Mutating a minibinder against adenosylcobinamide kinase

The target was adenosylcobinamide kinase, a bacterial enzyme of vitamin B12 biosynthesis. Its site was formed mostly by helices and loops, and combined hydrophobic patches with polar and charged side chains.

The target sequence, possibly one domain of the protein, was: MLDLTFILGGCRSGKSRHALELAEQSGVQDKFFLATCQAFDPEMQDRIAKHRSERGPGWTTLEEPLNIPVLLERTSCSSSLILLDCLTLWVSNLLMEDKDEAWIHAQLDSLEQGLQAAPGPVLVVSNEVGQGIVPDNPMARRFRDLVGWMNQRVAAKANRVVWMVAGLPMRVKG

The starting binder, 78 residues long, was: SDKDEKYLYLLAIQIIILIADDFDDDEEYEYDFKDSNGNKLKAIASSHEEGGKLYIKAKVIDKNGKELVEFDAVLDIQ

All structures were computed, and every verdict on binding was a prediction drawn from a modelled interface rather than a measurement.

At the start, the binder's first helix laid Leu10, Ile13 and Ile17 against a largely hydrophobic target surface that included Leu89, Met96, Ile133 and Phe143. Its fourth strand made backbone hydrogen bonds with target Gly132 and Val134, and its acidic residues paired with target Arg12, Lys15 and Arg47. Each trial made one mutation in the best design so far and was compared with that design.

The first trial changed isoleucine 17 to leucine and was predicted to be damaging. From the binder's helix, Ile17 had rested against target Thr88, Leu89, Val129 and Phe143. The leucine variant could not be placed reliably, so its contacts were unknown. Since the two side chains differ only in branching, shape probably mattered here.

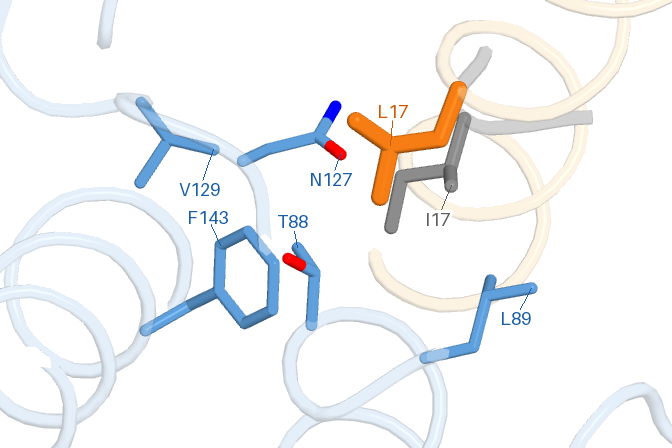
Isoleucine 17 to leucine, with the old side chain in gray, the new one in orange, and target Thr88, Leu89, Asn127, Val129 and Phe143 in blue. These views use one predicted model apiece and draw its polar contacts as dashes; some don't hold up in repeat predictions, and the text doesn't count them.

Glutamate 70 to valine, in the fourth strand, was predicted to be tolerated, with no real gain, and was not kept. Both side chains only grazed target Pro135, which suggested that the position contributed little to the interface.

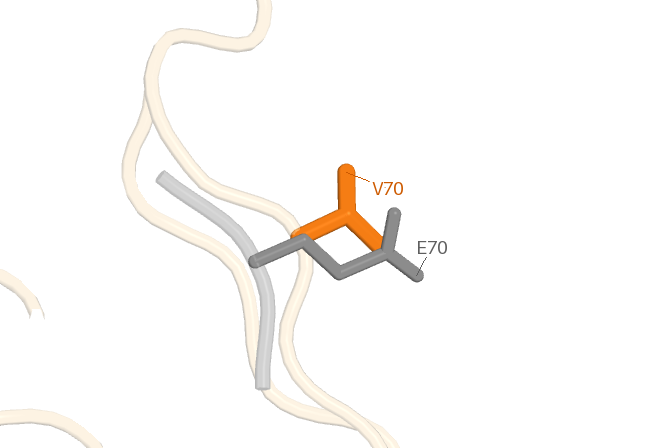
Glutamate 70 to valine, with no target residue near enough to be drawn.

Back in the helix, isoleucine 17 to tyrosine was expected to reduce affinity. The ring kept target Thr88, Val129 and Phe143 and reached Cys11 and Asn127, but left Leu89. Hydrogen bonds from binder Asp22 to target His51 and from binder Val74 to target Gly132 also disappeared. The bulkier residue seemed to fit only at the expense of other parts of the interface.

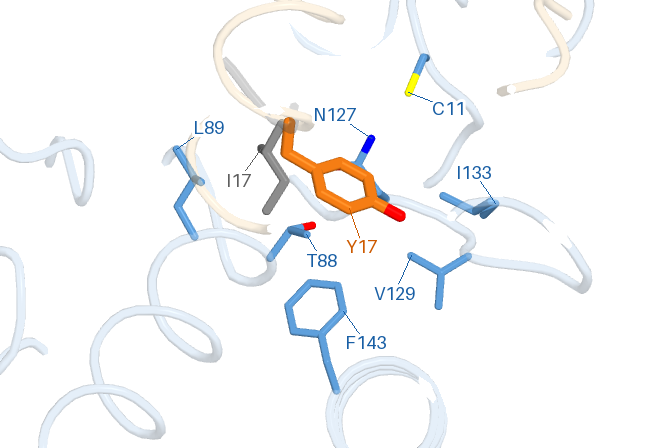
Isoleucine 17 to tyrosine among target Cys11, Thr88, Leu89, Asn127, Val129, Ile133 and Phe143.

One helical turn away, isoleucine 13 to asparagine was predicted to be damaging. Binder Ile13 had lain against target Ile133 and Phe143, and the variant gave no dependable model of the complex. A polar amide was presumably a poor partner for two side chains that could offer it no hydrogen bond.

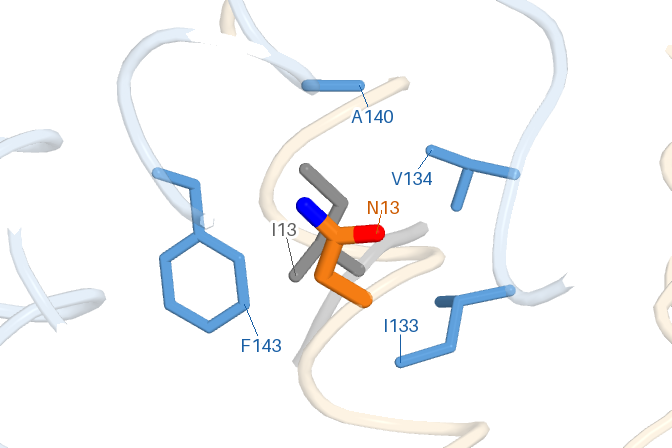
Isoleucine 13 to asparagine beside target Ile133, Val134, Ala140 and Phe143.

Changing phenylalanine 71 to methionine, in the fourth strand, was expected to enhance affinity. The ring had touched target Ile133, Pro135 and Asn137, whereas methionine touched only Ile133. Elsewhere, binder Leu11 gained contact with target Met96, and binder Phe33 with target Phe40. A flexible hydrophobic chain may have let the binder settle more comfortably. This variant became the best design so far.

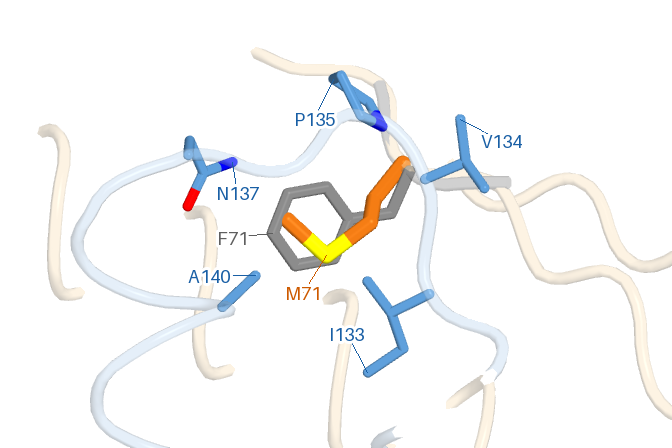
Phenylalanine 71 to methionine near target Ile133, Val134, Pro135, Asn137 and Ala140.

In the third strand, leucine 54 to glutamate was predicted to be damaging. Leucine had leaned on target Cys11 and Arg12. Glutamate kept the first contact and formed a salt bridge with Arg12, but binder Glu49 lost its own bridge to that arginine, and binder Gln78 lost its backbone hydrogen bond to target Cys11. The new charge pair apparently just replaced an existing one, while hydrophobic packing was given up.

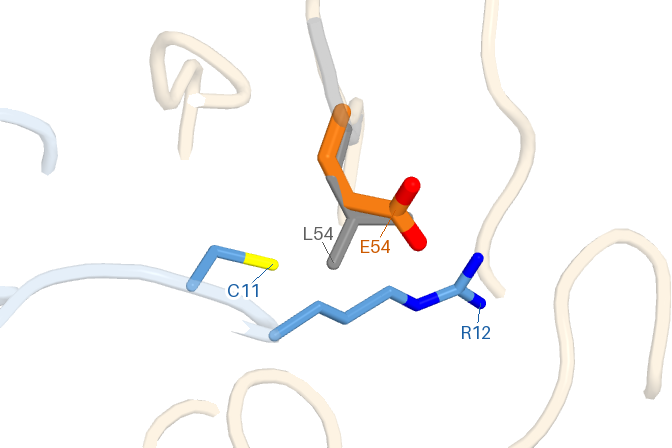
Leucine 54 to glutamate next to target Cys11 and Arg12.

Isoleucine 17 to arginine was expected to reduce affinity sharply. Of isoleucine's target partners in this design, Thr88, Leu89 and Phe143, arginine retained only the last. Nearby, binder Gln14 stopped packing against target Leu89 and Ser92. The likely problem was a long, charged side chain in a mostly nonpolar hollow.

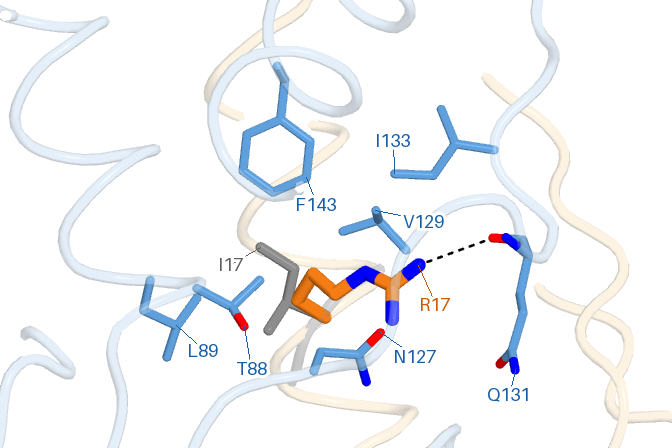
Isoleucine 17 to arginine among target Thr88, Leu89, Asn127, Val129, Gln131, Ile133 and Phe143.

Aspartate 25 to leucine, in the loop after the helix, was predicted to be advantageous. Aspartate had formed a salt bridge with target Arg12, while leucine merely brushed target Arg47, so the local contacts did not explain the gain. The benefit may have been indirect: binder Leu11 met target Phe40, binder Ala20 met target Val129, and binder Asp21 formed a hydrogen bond with target Asn127, although other contacts were lost. The mutation was carried forward alongside Met71.

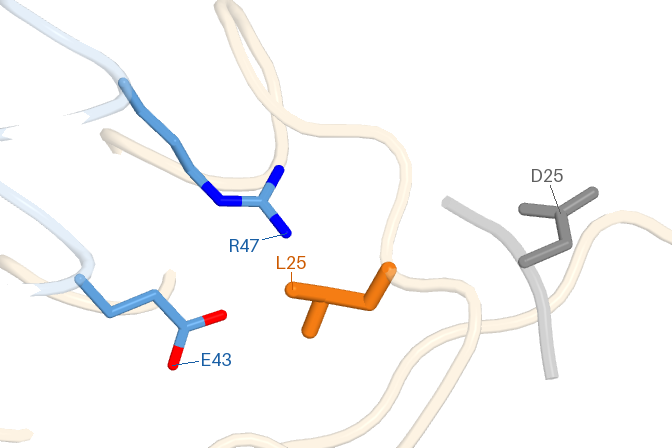
Aspartate 25 to leucine near target Glu43 and Arg47, with the old binder laid onto the new pose.

In the first strand, tyrosine 31 to phenylalanine left predicted affinity about the same. Removing the hydroxyl removed a hydrogen bond to the backbone of target Phe40, and the ring shifted from target Phe40 and Asp41 to Asp41, Glu43 and Met44. Gains and losses across the interface appeared to cancel, and tyrosine stayed.

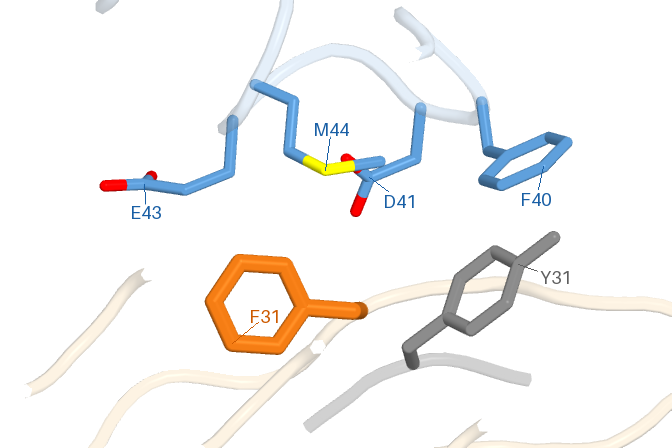
Tyrosine 31 to phenylalanine beside target Phe40, Asp41, Glu43 and Met44.

The next trial, aspartate 76 to glutamate, was predicted to be tolerated but was not adopted. This fourth-strand position had only glancing contact with target Cys11 before and after, so a longer side chain with the same charge probably had little to alter.

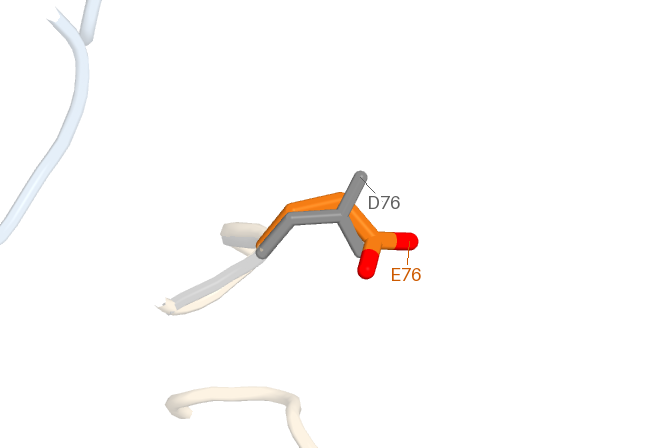
Aspartate 76 to glutamate, with no target residue close enough to appear.

At the binder's C-terminus, glutamine 78 to asparagine was expected to make little difference to affinity. Glutamine had touched target Gly10 and Ser13 and shared a backbone hydrogen bond with Cys11. Asparagine made a backbone bond to target Ser13 instead. One attachment seemed about as good as the other, and glutamine remained.

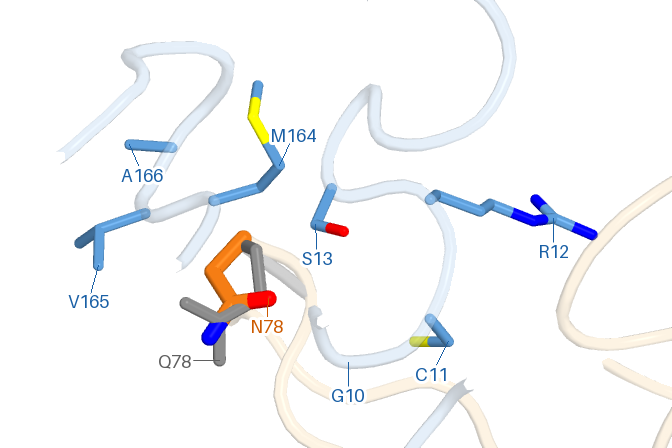
Glutamine 78 to asparagine near target Gly10, Cys11, Arg12, Ser13, Met164, Val165 and Ala166.

Mutating isoleucine 16 to methionine, in the helix, was predicted to be damaging. Isoleucine had only skimmed target Val129 and Ile133, and methionine made no lasting contact. Binder Lys3 also lost touch with target Asp98, and binder Asp24 lost a backbone hydrogen bond to target Arg47. Such light direct contact explained little, though isoleucine may have helped to hold the helix in position.

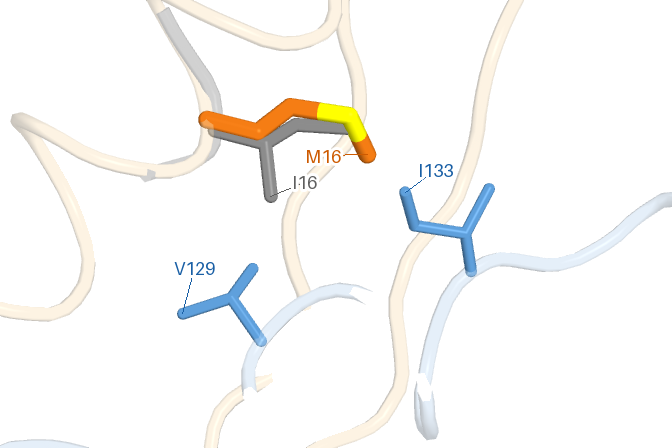
Isoleucine 16 to methionine near target Val129 and Ile133.

Aspartate 24 to glutamate, in the loop, was predicted to be tolerated. A backbone hydrogen bond to target Arg47 gave way to a salt bridge with target Arg12, while binder Ala20 parted from target Val129. The exchange looked roughly even, and the mutation was not kept.

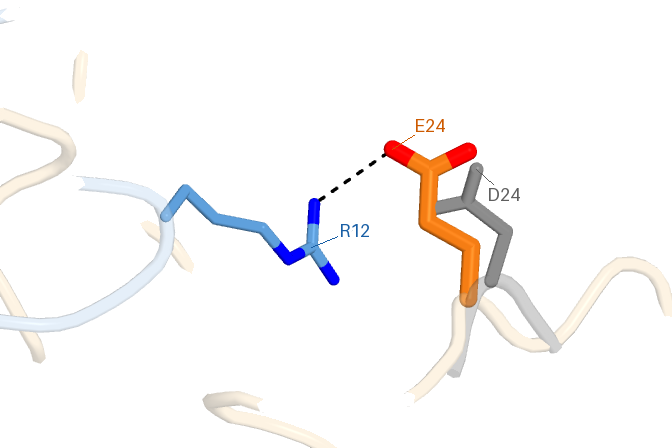
Aspartate 24 to glutamate beside target Arg12.

Toward the end of the helix, alanine 20 to lysine was expected to reduce affinity. Alanine had touched only target Val129. Lysine added target Cys11 and Asn127 and a backbone hydrogen bond to Arg12, but brought its positive charge close to target Lys15. Binder Asp21 also lost its hydrogen bond to target Asn127. Repulsion and crowding plausibly outweighed the added contact.

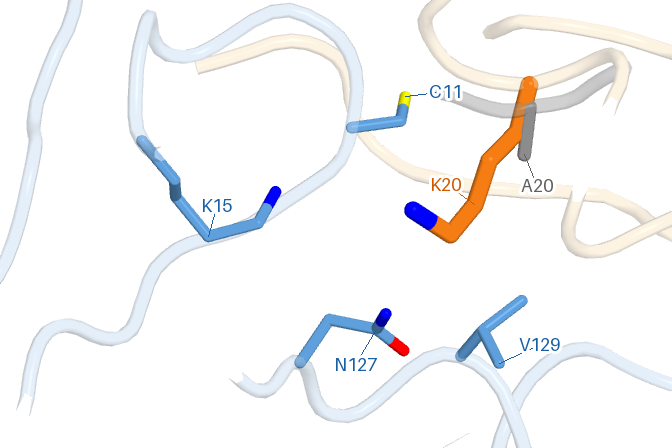
Alanine 20 to lysine among target Cys11, Lys15, Asn127 and Val129.

Leucine 75 to lysine, in the fourth strand, was predicted to be severely damaging. Leucine had nestled against target Cys11, Val129 and Gly132, and no trustworthy bound arrangement emerged for the variant. Burying a charge on this nonpolar patch was probably costly, and might also have disturbed the neighbouring backbone pairing.

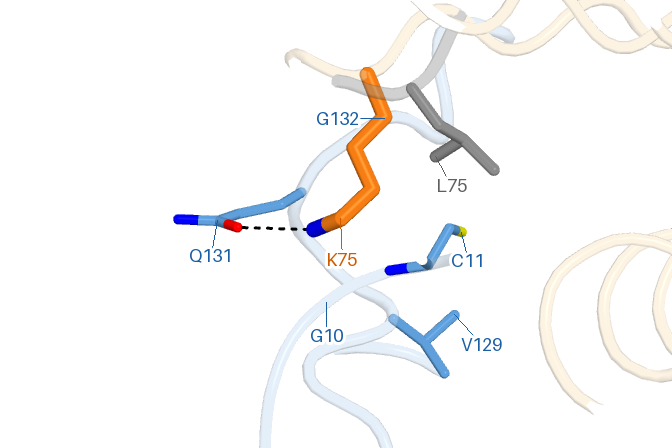
Leucine 75 to lysine near target Gly10, Cys11, Val129, Gln131 and Gly132.

Changing isoleucine 16 to aspartate was expected to reduce affinity greatly. The variant could not be positioned with any certainty, and losing faint contacts with target Val129 and Ile133 hardly accounted for so large an effect. Together with the methionine result, this suggested that binder Ile16 supported the binder's own structure, a role for which a short, charged residue with little tendency to form helices would be especially unsuited.

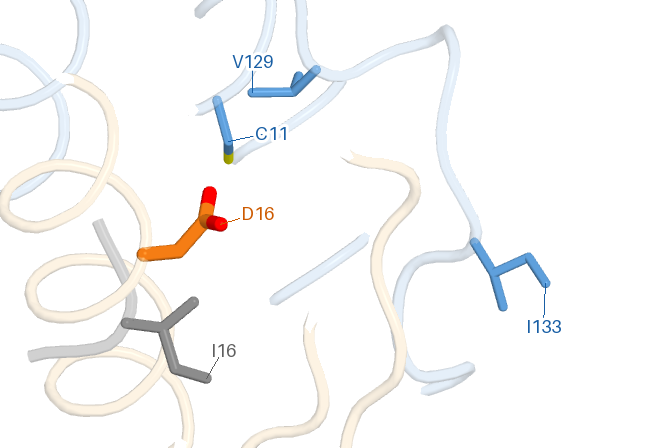
Isoleucine 16 to aspartate near target Cys11, Val129 and Ile133.

At the end of the helix, aspartate 22 to tyrosine was predicted to be advantageous. Although aspartate had bonded to target His51 in the starting design, it had no stable partner by this stage. Tyrosine lay against target Ile48 and His51, and binder Ile17 regained target Val129, while some packing by binder Ile13, Leu18 and Ala20 was lost. The ring probably helped by covering a surface that aspartate had left unused. Tyr22 joined Leu25 and Met71 in the best design so far.

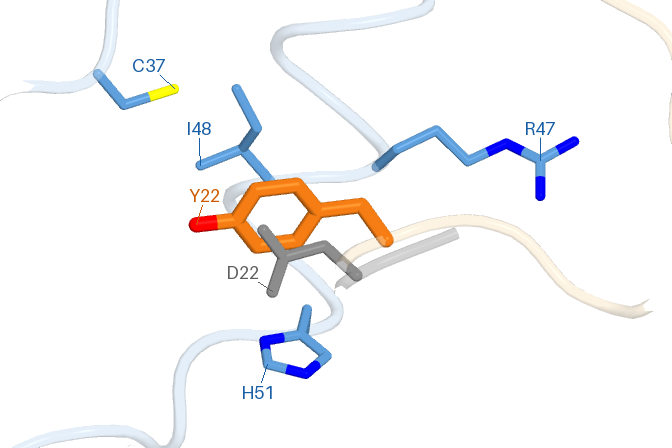
Aspartate 22 to tyrosine beside target Cys37, Arg47, Ile48 and His51.

Glutamine 78 to asparagine, tried on this new background, was predicted to be tolerated, with no clear gain. Glutamine had now rested on target Ser13 and Ala166, whereas asparagine scarcely reached Ala166. Binder Asp24 gained a salt bridge to target Lys50, while binder Lys3 and Lys6 lost theirs to target Asp98. The terminus again seemed to accept either amide, and glutamine was retained.

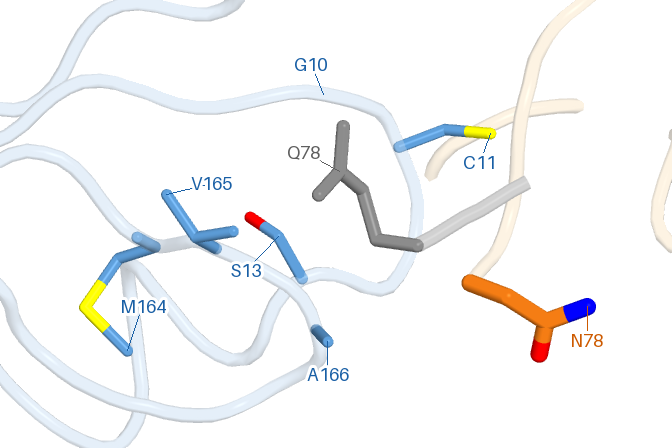
Glutamine 78 to asparagine near target Gly10, Cys11, Ser13, Met164, Val165 and Ala166.

The best design overall combined phenylalanine 71 to methionine, aspartate 25 to leucine and aspartate 22 to tyrosine. It was predicted to bind far better than the starting design, and its interface was modelled with confidence. In that model, binder Met71 touched target Ile133 and Ala140, and binder Leu25 had come to lie against target Arg12.

Its sequence was: SDKDEKYLYLLAIQIIILIADYFDLDEEYEYDFKDSNGNKLKAIASSHEEGGKLYIKAKVIDKNGKELVEMDAVLDIQ

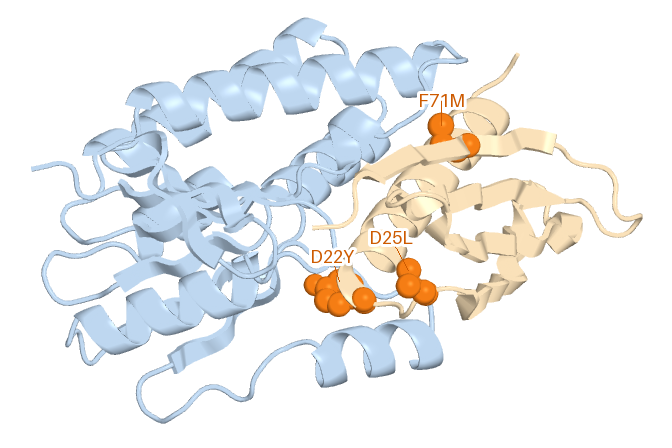
The whole final complex, with the target in pale blue, the binder in pale orange, and the mutated binder side chains Tyr22, Leu25 and Met71 as orange spheres.

For this target, the predictions favored a hydrophobic core of well-fitted side chains: binder Ile13 on target Phe143, binder Ile17 among target Thr88, Leu89, Val129 and Phe143, and binder Leu54 and Leu75 around target Cys11. They also favored isoleucine at binder position 16, despite its modest contact. Around that core, they preferred flexible methionine to phenylalanine at binder position 71, leucine to aspartate at 25, and an aromatic tyrosine at 22 facing target Ile48 and His51.

Polar contacts seen in both the starting and final models, though never tested by mutation, joined binder Gln14 to target Ser92 and Asn93, binder Asp21 to target Lys15, binder Glu27 to target Arg47, and the fourth strand's backbone to target Gly132 and Val134. The substitutions tried at binder positions 24, 31, 70, 76 and 78 made little difference. The predictions argued against charged or polar residues in the hydrophobic core, a reshaped or enlarged side chain at binder position 17, and a positive charge beside target Lys15.